# A nanobody against a Methylobacterium lysozyme inhibitor domain

The starting design is a 115-residue nanobody that sits across several strands and a loop of its target, a C-type lysozyme inhibitor domain-containing protein from Methylobacterium. All structures and binding effects described here are inferred by computation, not observed.

Target: MVTRLRIVVLAAGLIPATALAQPQRNTVVFACPGGARLSVEFAVGDFTQPAVVHPPSGPAVSLKPQPAADGFRYGDGTRELRGRGNDVTWSDGAAPPLACTSGRR

Starting design: QVQLVESGGGLVQAGGSLRLSCAASGFSSPIIVTAWYRQAPGKEREWVAAIITSDGYTKYADSVKGRFTISRDNAKNTVYLQMNSLKPEDTAVYYCYVFSGGEYWGQGTQVTVSA

Folding the sequences together gives this model.
């Protein structure tokens, strides 16, 4: 239903560079304690867009950007991803923050 | 070498206060999170409080909210746990935890709260 009104697909046959060049998403995988993994999809070059967090357990969640003095922060009042450089913390409800780092190594 | 040195534990009467310290040294990666955990005899270790180094965000277990305060002195690379209104249920060995490229634990300091 939604897709048929994406007659945009037909228009996309022109492949307008700017429309198809909508901010790309970059996925970063972070290593967490205990061998767990957390991955985050960021919008490249547009920090007003949500990030999609794939926590070590449970479903993926889309989180809106939040003000941050340093680095980045995404959250929905209950769940929060905070980070800078290669390091993030993940908070979900009453659980302790989970600290993870992306593999340069 | 990485060192985490806890201090400030001891015996105190219910309703009293203690301040724990965790001095961190020797880390080659940035400290991302510092936290306190505790373990009572016969129980699993449980999280108490955490502070995120970059922005000072703090989070607490429900059982200690309003009574305990975690804080950090960045100049001394030291994290504190101010424990007020102590209860016998707070009796435990308290461990400092740091995440810095990996997990690090202190040796623990005993807190005993008498009725």

Residues are numbered sequentially along each chain, not by an antibody scheme. The binder's CDR1 meets target Asp87 and Ala99, while CDR3 lies against Pro33, Ala99 and Cys100. CDR2 engages target Arg82 and Thr89 and, with framework Trp47, the loop from Gly93 to Pro97. Each mutant is made from the running best and compared with it, beginning with this design.

## The salt bridge and the patch around target Ala99

Binder Asp55, in CDR2, forms a salt bridge with target Arg82. Does Asp55→Ser improve binding?

Result: No, it makes predicted binding much worse, and the mutant has no reliable pose. Serine is short and neutral, so the likely cost is the lost charge pairing.

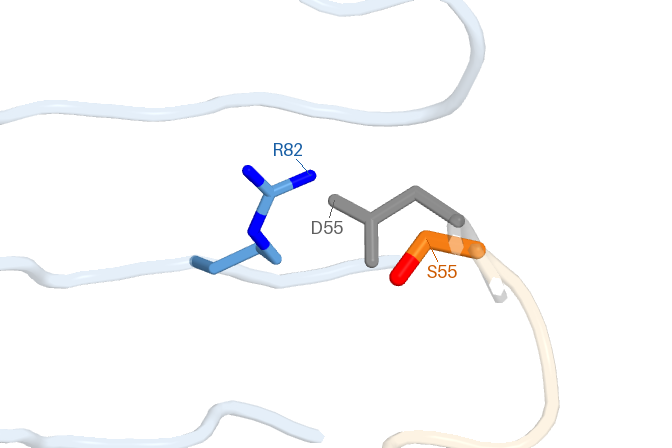
Asp55→Ser beside target Arg82, with the old side chain gray, the new one orange and target residues blue. Throughout, dashed lines are the polar contacts of just the one model drawn; a bond that most other predictions lack is treated as absent in the text.

Binder Phe99, in CDR3, rests on target Pro33, Ala99 and Cys100. Is Phe99→Asp predicted to strengthen or weaken binding?

Result: Predicted to weaken it, leaving the binder's placement uncertain. A small carboxylate probably cannot cover this nonpolar patch as a ring does.

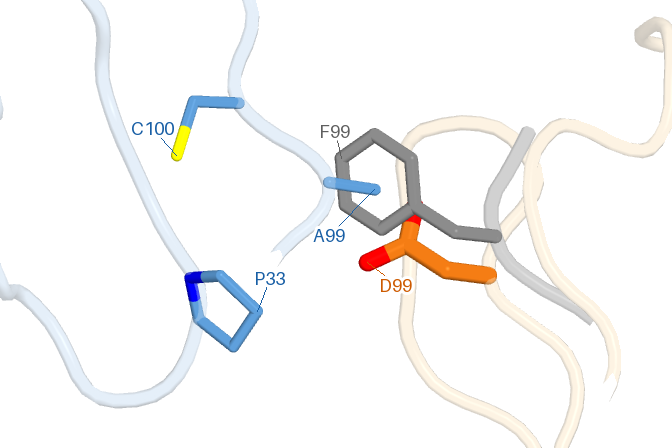
Phe99→Asp with target Pro33, Ala99 and Cys100.

Binder Val33, in CDR1, touches target Ala99. Would Val33→Trp help or hurt the interaction?

Result: Hurt, and badly, in the prediction. No convincing complex emerges, perhaps because the broad, rigid indole cannot fit where valine sits.

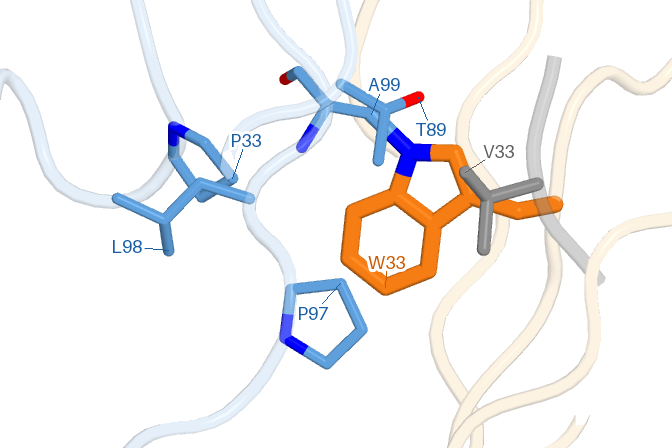
Val33→Trp with target Pro33, Thr89, Pro97, Leu98 and Ala99.

What happens when the binder carries Phe99→Leu, replacing the ring that covers target Pro33, Ala99 and Cys100?

Result: Binding probably deteriorates sharply, and the modelled pose becomes unreliable. Leucine is nonpolar too, so the ring's flat shape and reach seem to matter. The contacts do not explain why it fares worse than aspartate.

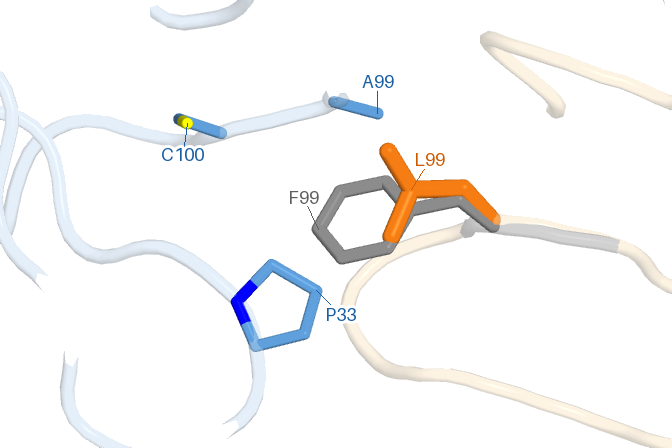
Phe99→Leu, laid onto the earlier design's pose, with target Pro33, Ala99 and Cys100.

## CDR2 and the target loop

Binder Ala50 sits against target Pro97. Does Ala50→Gly improve binding?

Result: No, predicted binding is far worse, with no settled docking position. Removing the methyl group may leave a gap at the proline and loosen the binder's backbone.

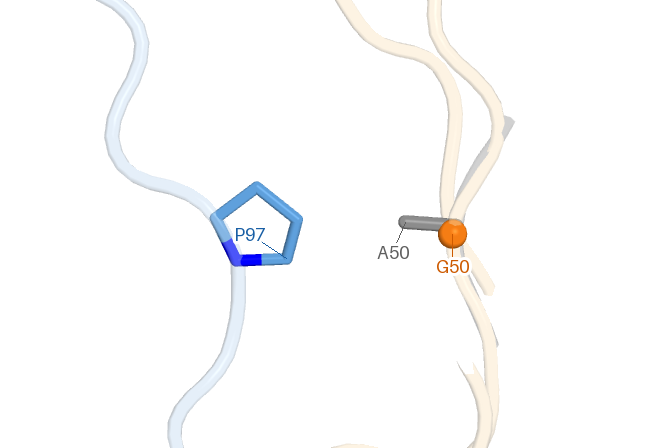
Ala50→Gly beside target Pro97.

Binder Lys59 hydrogen-bonds to the backbone of target Gly93 and Ala95 and lies along Ala94 and Pro97. Is Lys59→Tyr predicted to strengthen or weaken binding?

Result: Predicted to weaken it, and the binding geometry is left in doubt. Lysine's flexible chain can bring its amine to several backbone carbonyls, which a stiff ring with one hydroxyl is unlikely to match.

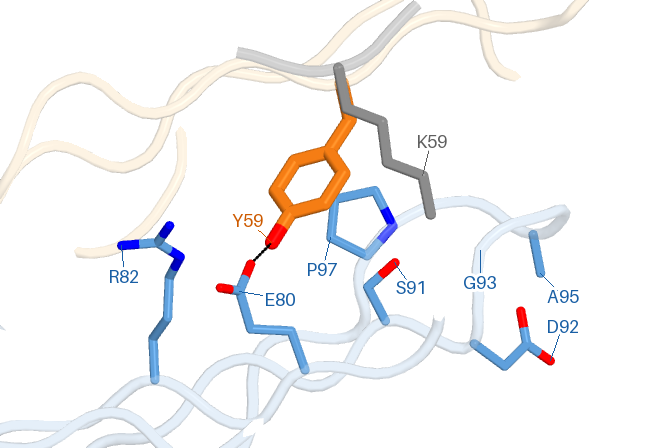
Lys59→Tyr with target Glu80, Arg82, Ser91, Asp92, Gly93, Ala95 and Pro97.

## CDR3 beside target Pro33

Binder Glu103 leans on target Pro33. Would Glu103→Asp help or hurt?

Result: It is predicted to hurt greatly, and no dependable pose is found. The charge is unchanged, which suggests that glutamate's extra methylene is needed to reach the proline.

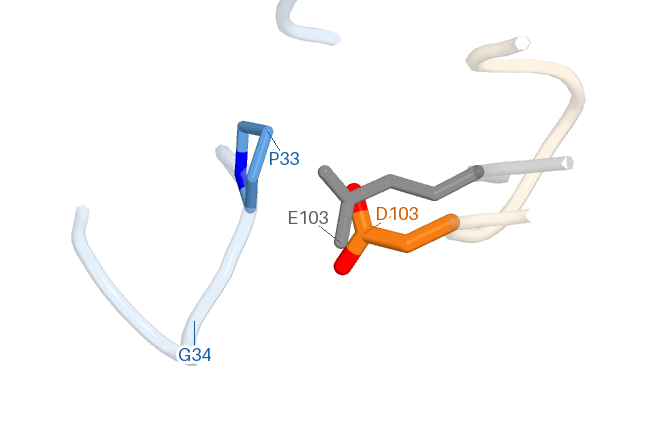
Glu103→Asp with target Pro33 and Gly34.

What happens when the binder carries Phe99→Tyr, adding a hydroxyl to the ring on target Pro33, Ala99 and Cys100?

Result: Binding probably improves, and this mutant becomes the running best. Tyr99 keeps all three contacts and hydrogen-bonds to both the backbone and side chain of target Thr101. The hydroxyl appears to add a polar anchor without disturbing the packing.

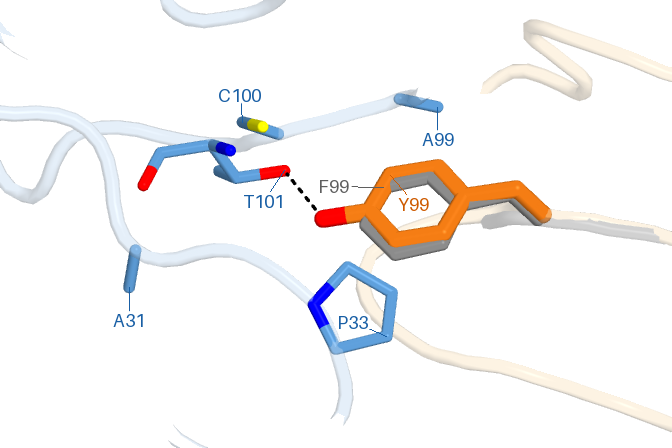
Phe99→Tyr with target Ala31, Pro33, Ala99, Cys100 and Thr101.

With Tyr99 in place, binder Glu103 still touches target Pro33. Does Glu103→Asp improve binding in this setting?

Result: No, predicted binding is again much worse and the pose uncertain. The new hydrogen bonds apparently cannot compensate for the shorter side chain.

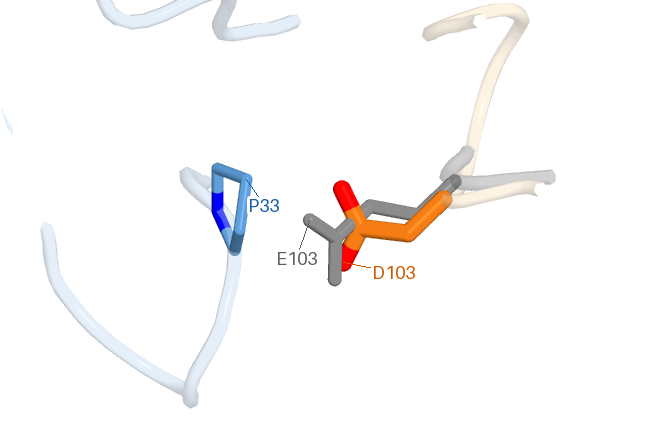
Glu103→Asp beside target Pro33.

## The CDR1 rim and the aromatic contacts

Binder Pro30, in CDR1, has no lasting contact with the target. Is Pro30→Arg predicted to strengthen or weaken binding?

Result: Neither; predicted binding stays about the same, and Pro30 is kept. The arginine comes near the like charge of target Arg84, but any repulsion seems mild, perhaps because this edge is open to solvent.

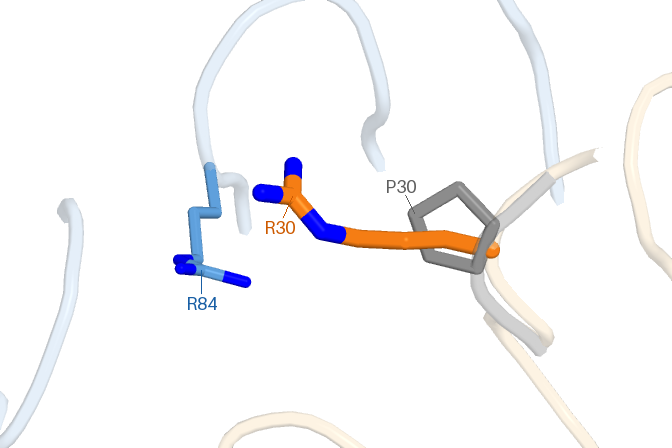
Pro30→Arg near target Arg84.

Binder Tyr57, in CDR2, lies against target Arg82. Would Tyr57→Ile help or hurt?

Result: Hurt, by a large predicted margin. Isoleucine still touches Arg82, but binder Lys59 loses its hydrogen bonds to target Gly93 and Ala95 and its contact with Ala94. The ring, a good partner for arginine's flat charged group, may also keep CDR2 aligned with the target loop.

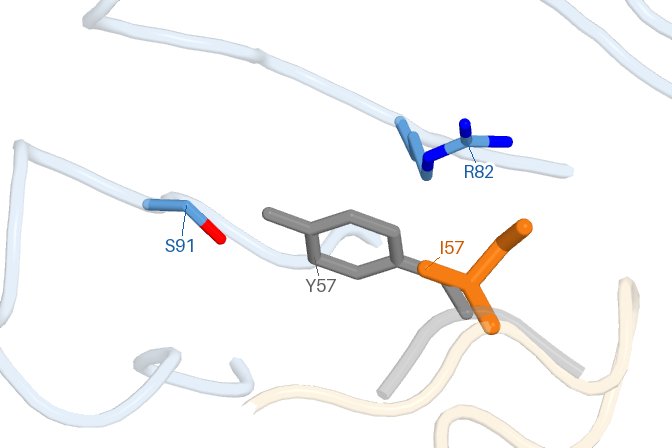
Tyr57→Ile with target Arg82 and Ser91.

Binder Tyr99 covers target Pro33, Ala99 and Cys100 and hydrogen-bonds to Thr101. What happens with Tyr99→Val?

Result: Binding probably deteriorates severely. Valine retains only the contact with target Ala99, apparently being too short to span the patch, and it has no hydroxyl for Thr101.

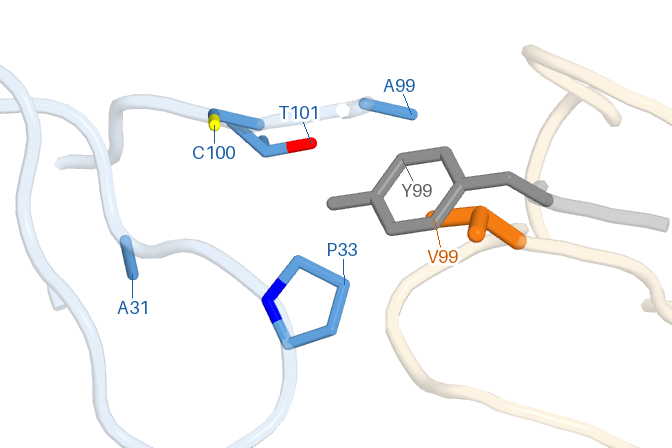
Tyr99→Val with target Ala31, Pro33, Ala99, Cys100 and Thr101.

Binder Ser28, in CDR1, makes no consistent contact with the target. Does Ser28→Thr improve binding?

Result: No, it is predicted to be roughly neutral, and Ser28 stays. Threonine does not engage the target either, so its extra methyl presumably has little to act on.

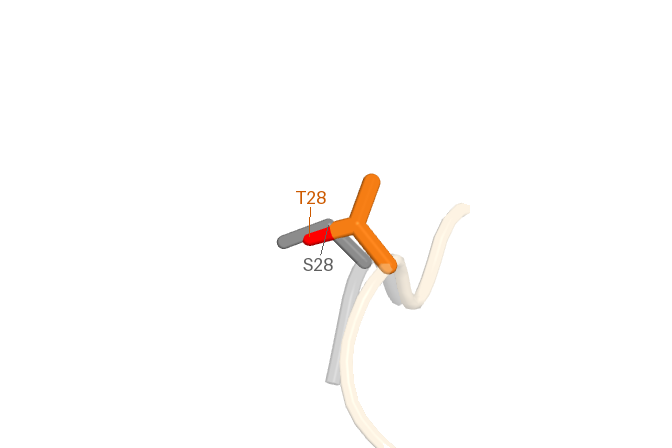
Ser28→Thr, with no target residue close enough to draw.

## Around target Pro97 and Ala99

Binder Val33 contacts only target Ala99. Is Val33→Met predicted to strengthen or weaken binding?

Result: Predicted to strengthen it, so Met33 joins Tyr99 in the running best. Methionine touches target Pro97 as well as Ala99, and binder Lys59 gains a hydrogen bond to target Ser91. A slender, flexible chain seems able to fill space that tryptophan cannot.

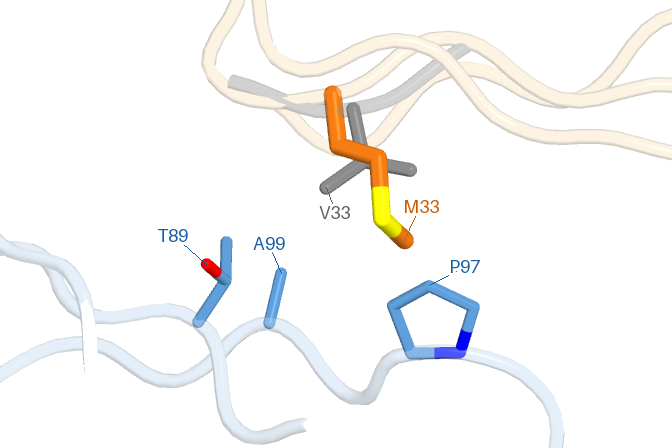
Val33→Met with target Thr89, Pro97 and Ala99.

Alongside Met33, binder Tyr99 keeps its packing on target Pro33, Ala99 and Cys100 and its bonds to Thr101. Would Tyr99→Leu help or hurt?

Result: Hurt heavily, according to the prediction, which yields no trustworthy arrangement. Leucine lacks both ring and hydroxyl, and Met33 does not appear to make up for them.

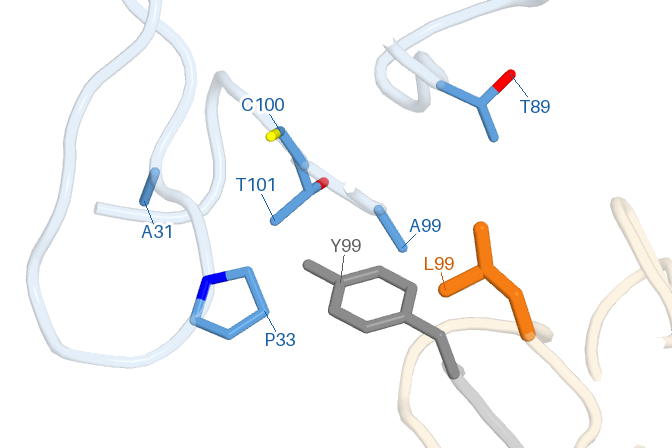
Tyr99→Leu with target Ala31, Pro33, Thr89, Ala99, Cys100 and Thr101.

What happens when the binder carries Tyr99→Phe, removing only the hydroxyl that bonds to target Thr101?

Result: Binding probably deteriorates, though less than with leucine. Phenylalanine touches target Pro33, Ala99, Cys100 and Thr101 but forms neither hydrogen bond. This points to the hydroxyl as tyrosine's advantage.

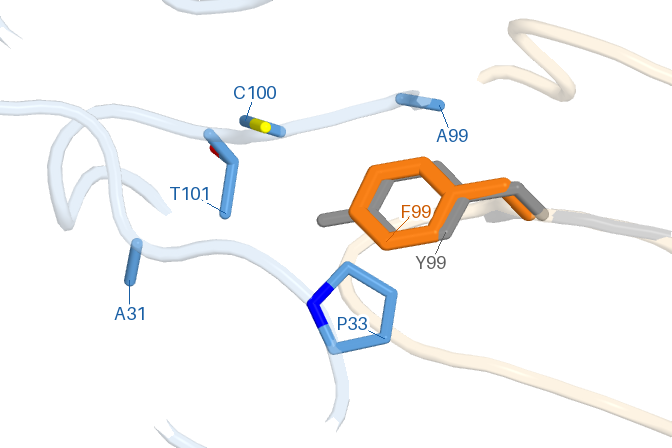
Tyr99→Phe with target Ala31, Pro33, Ala99, Cys100 and Thr101.

## The interface as a whole

The best design overall carries Val33→Met/Phe99→Tyr. It is predicted to bind far better than the starting design, with a confidently modelled interface.

Final design: QVQLVESGGGLVQAGGSLRLSCAASGFSSPIIMTAWYRQAPGKEREWVAAIITSDGYTKYADSVKGRFTISRDNAKNTVYLQMNSLKPEDTAVYYCYVYSGGEYWGQGTQVTVSA

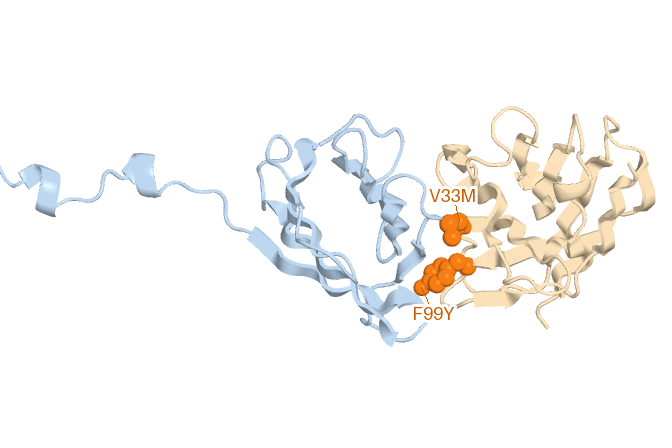
The final complex, with the target pale blue, the binder pale orange and the side chains that differ from the start as orange spheres.

The predictions favor a binder that covers the target's nonpolar patches and satisfies the polar groups beside them. At binder position 99 they favor tyrosine, with its ring over target Pro33, Ala99 and Cys100 and its hydroxyl at Thr101. Position 33 suits a flexible nonpolar chain reaching target Pro97 and Ala99, and position 103 prefers glutamate's length against target Pro33.

In CDR2, the favored arrangement pairs acidic Asp55 and aromatic Tyr57 with target Arg82, sets Ala50's methyl on Pro97, and extends Lys59 to Ser91 and the loop backbone. Binder Ile32, Trp47 and Ile52 also make contact but are untested, while the mutations tried at 28 and 30 matter little.

The predictions argue against shortening the side chains at binder positions 50, 55 and 103, giving up the rings at 57 and 99, or placing rigid aromatics at 33 and 59.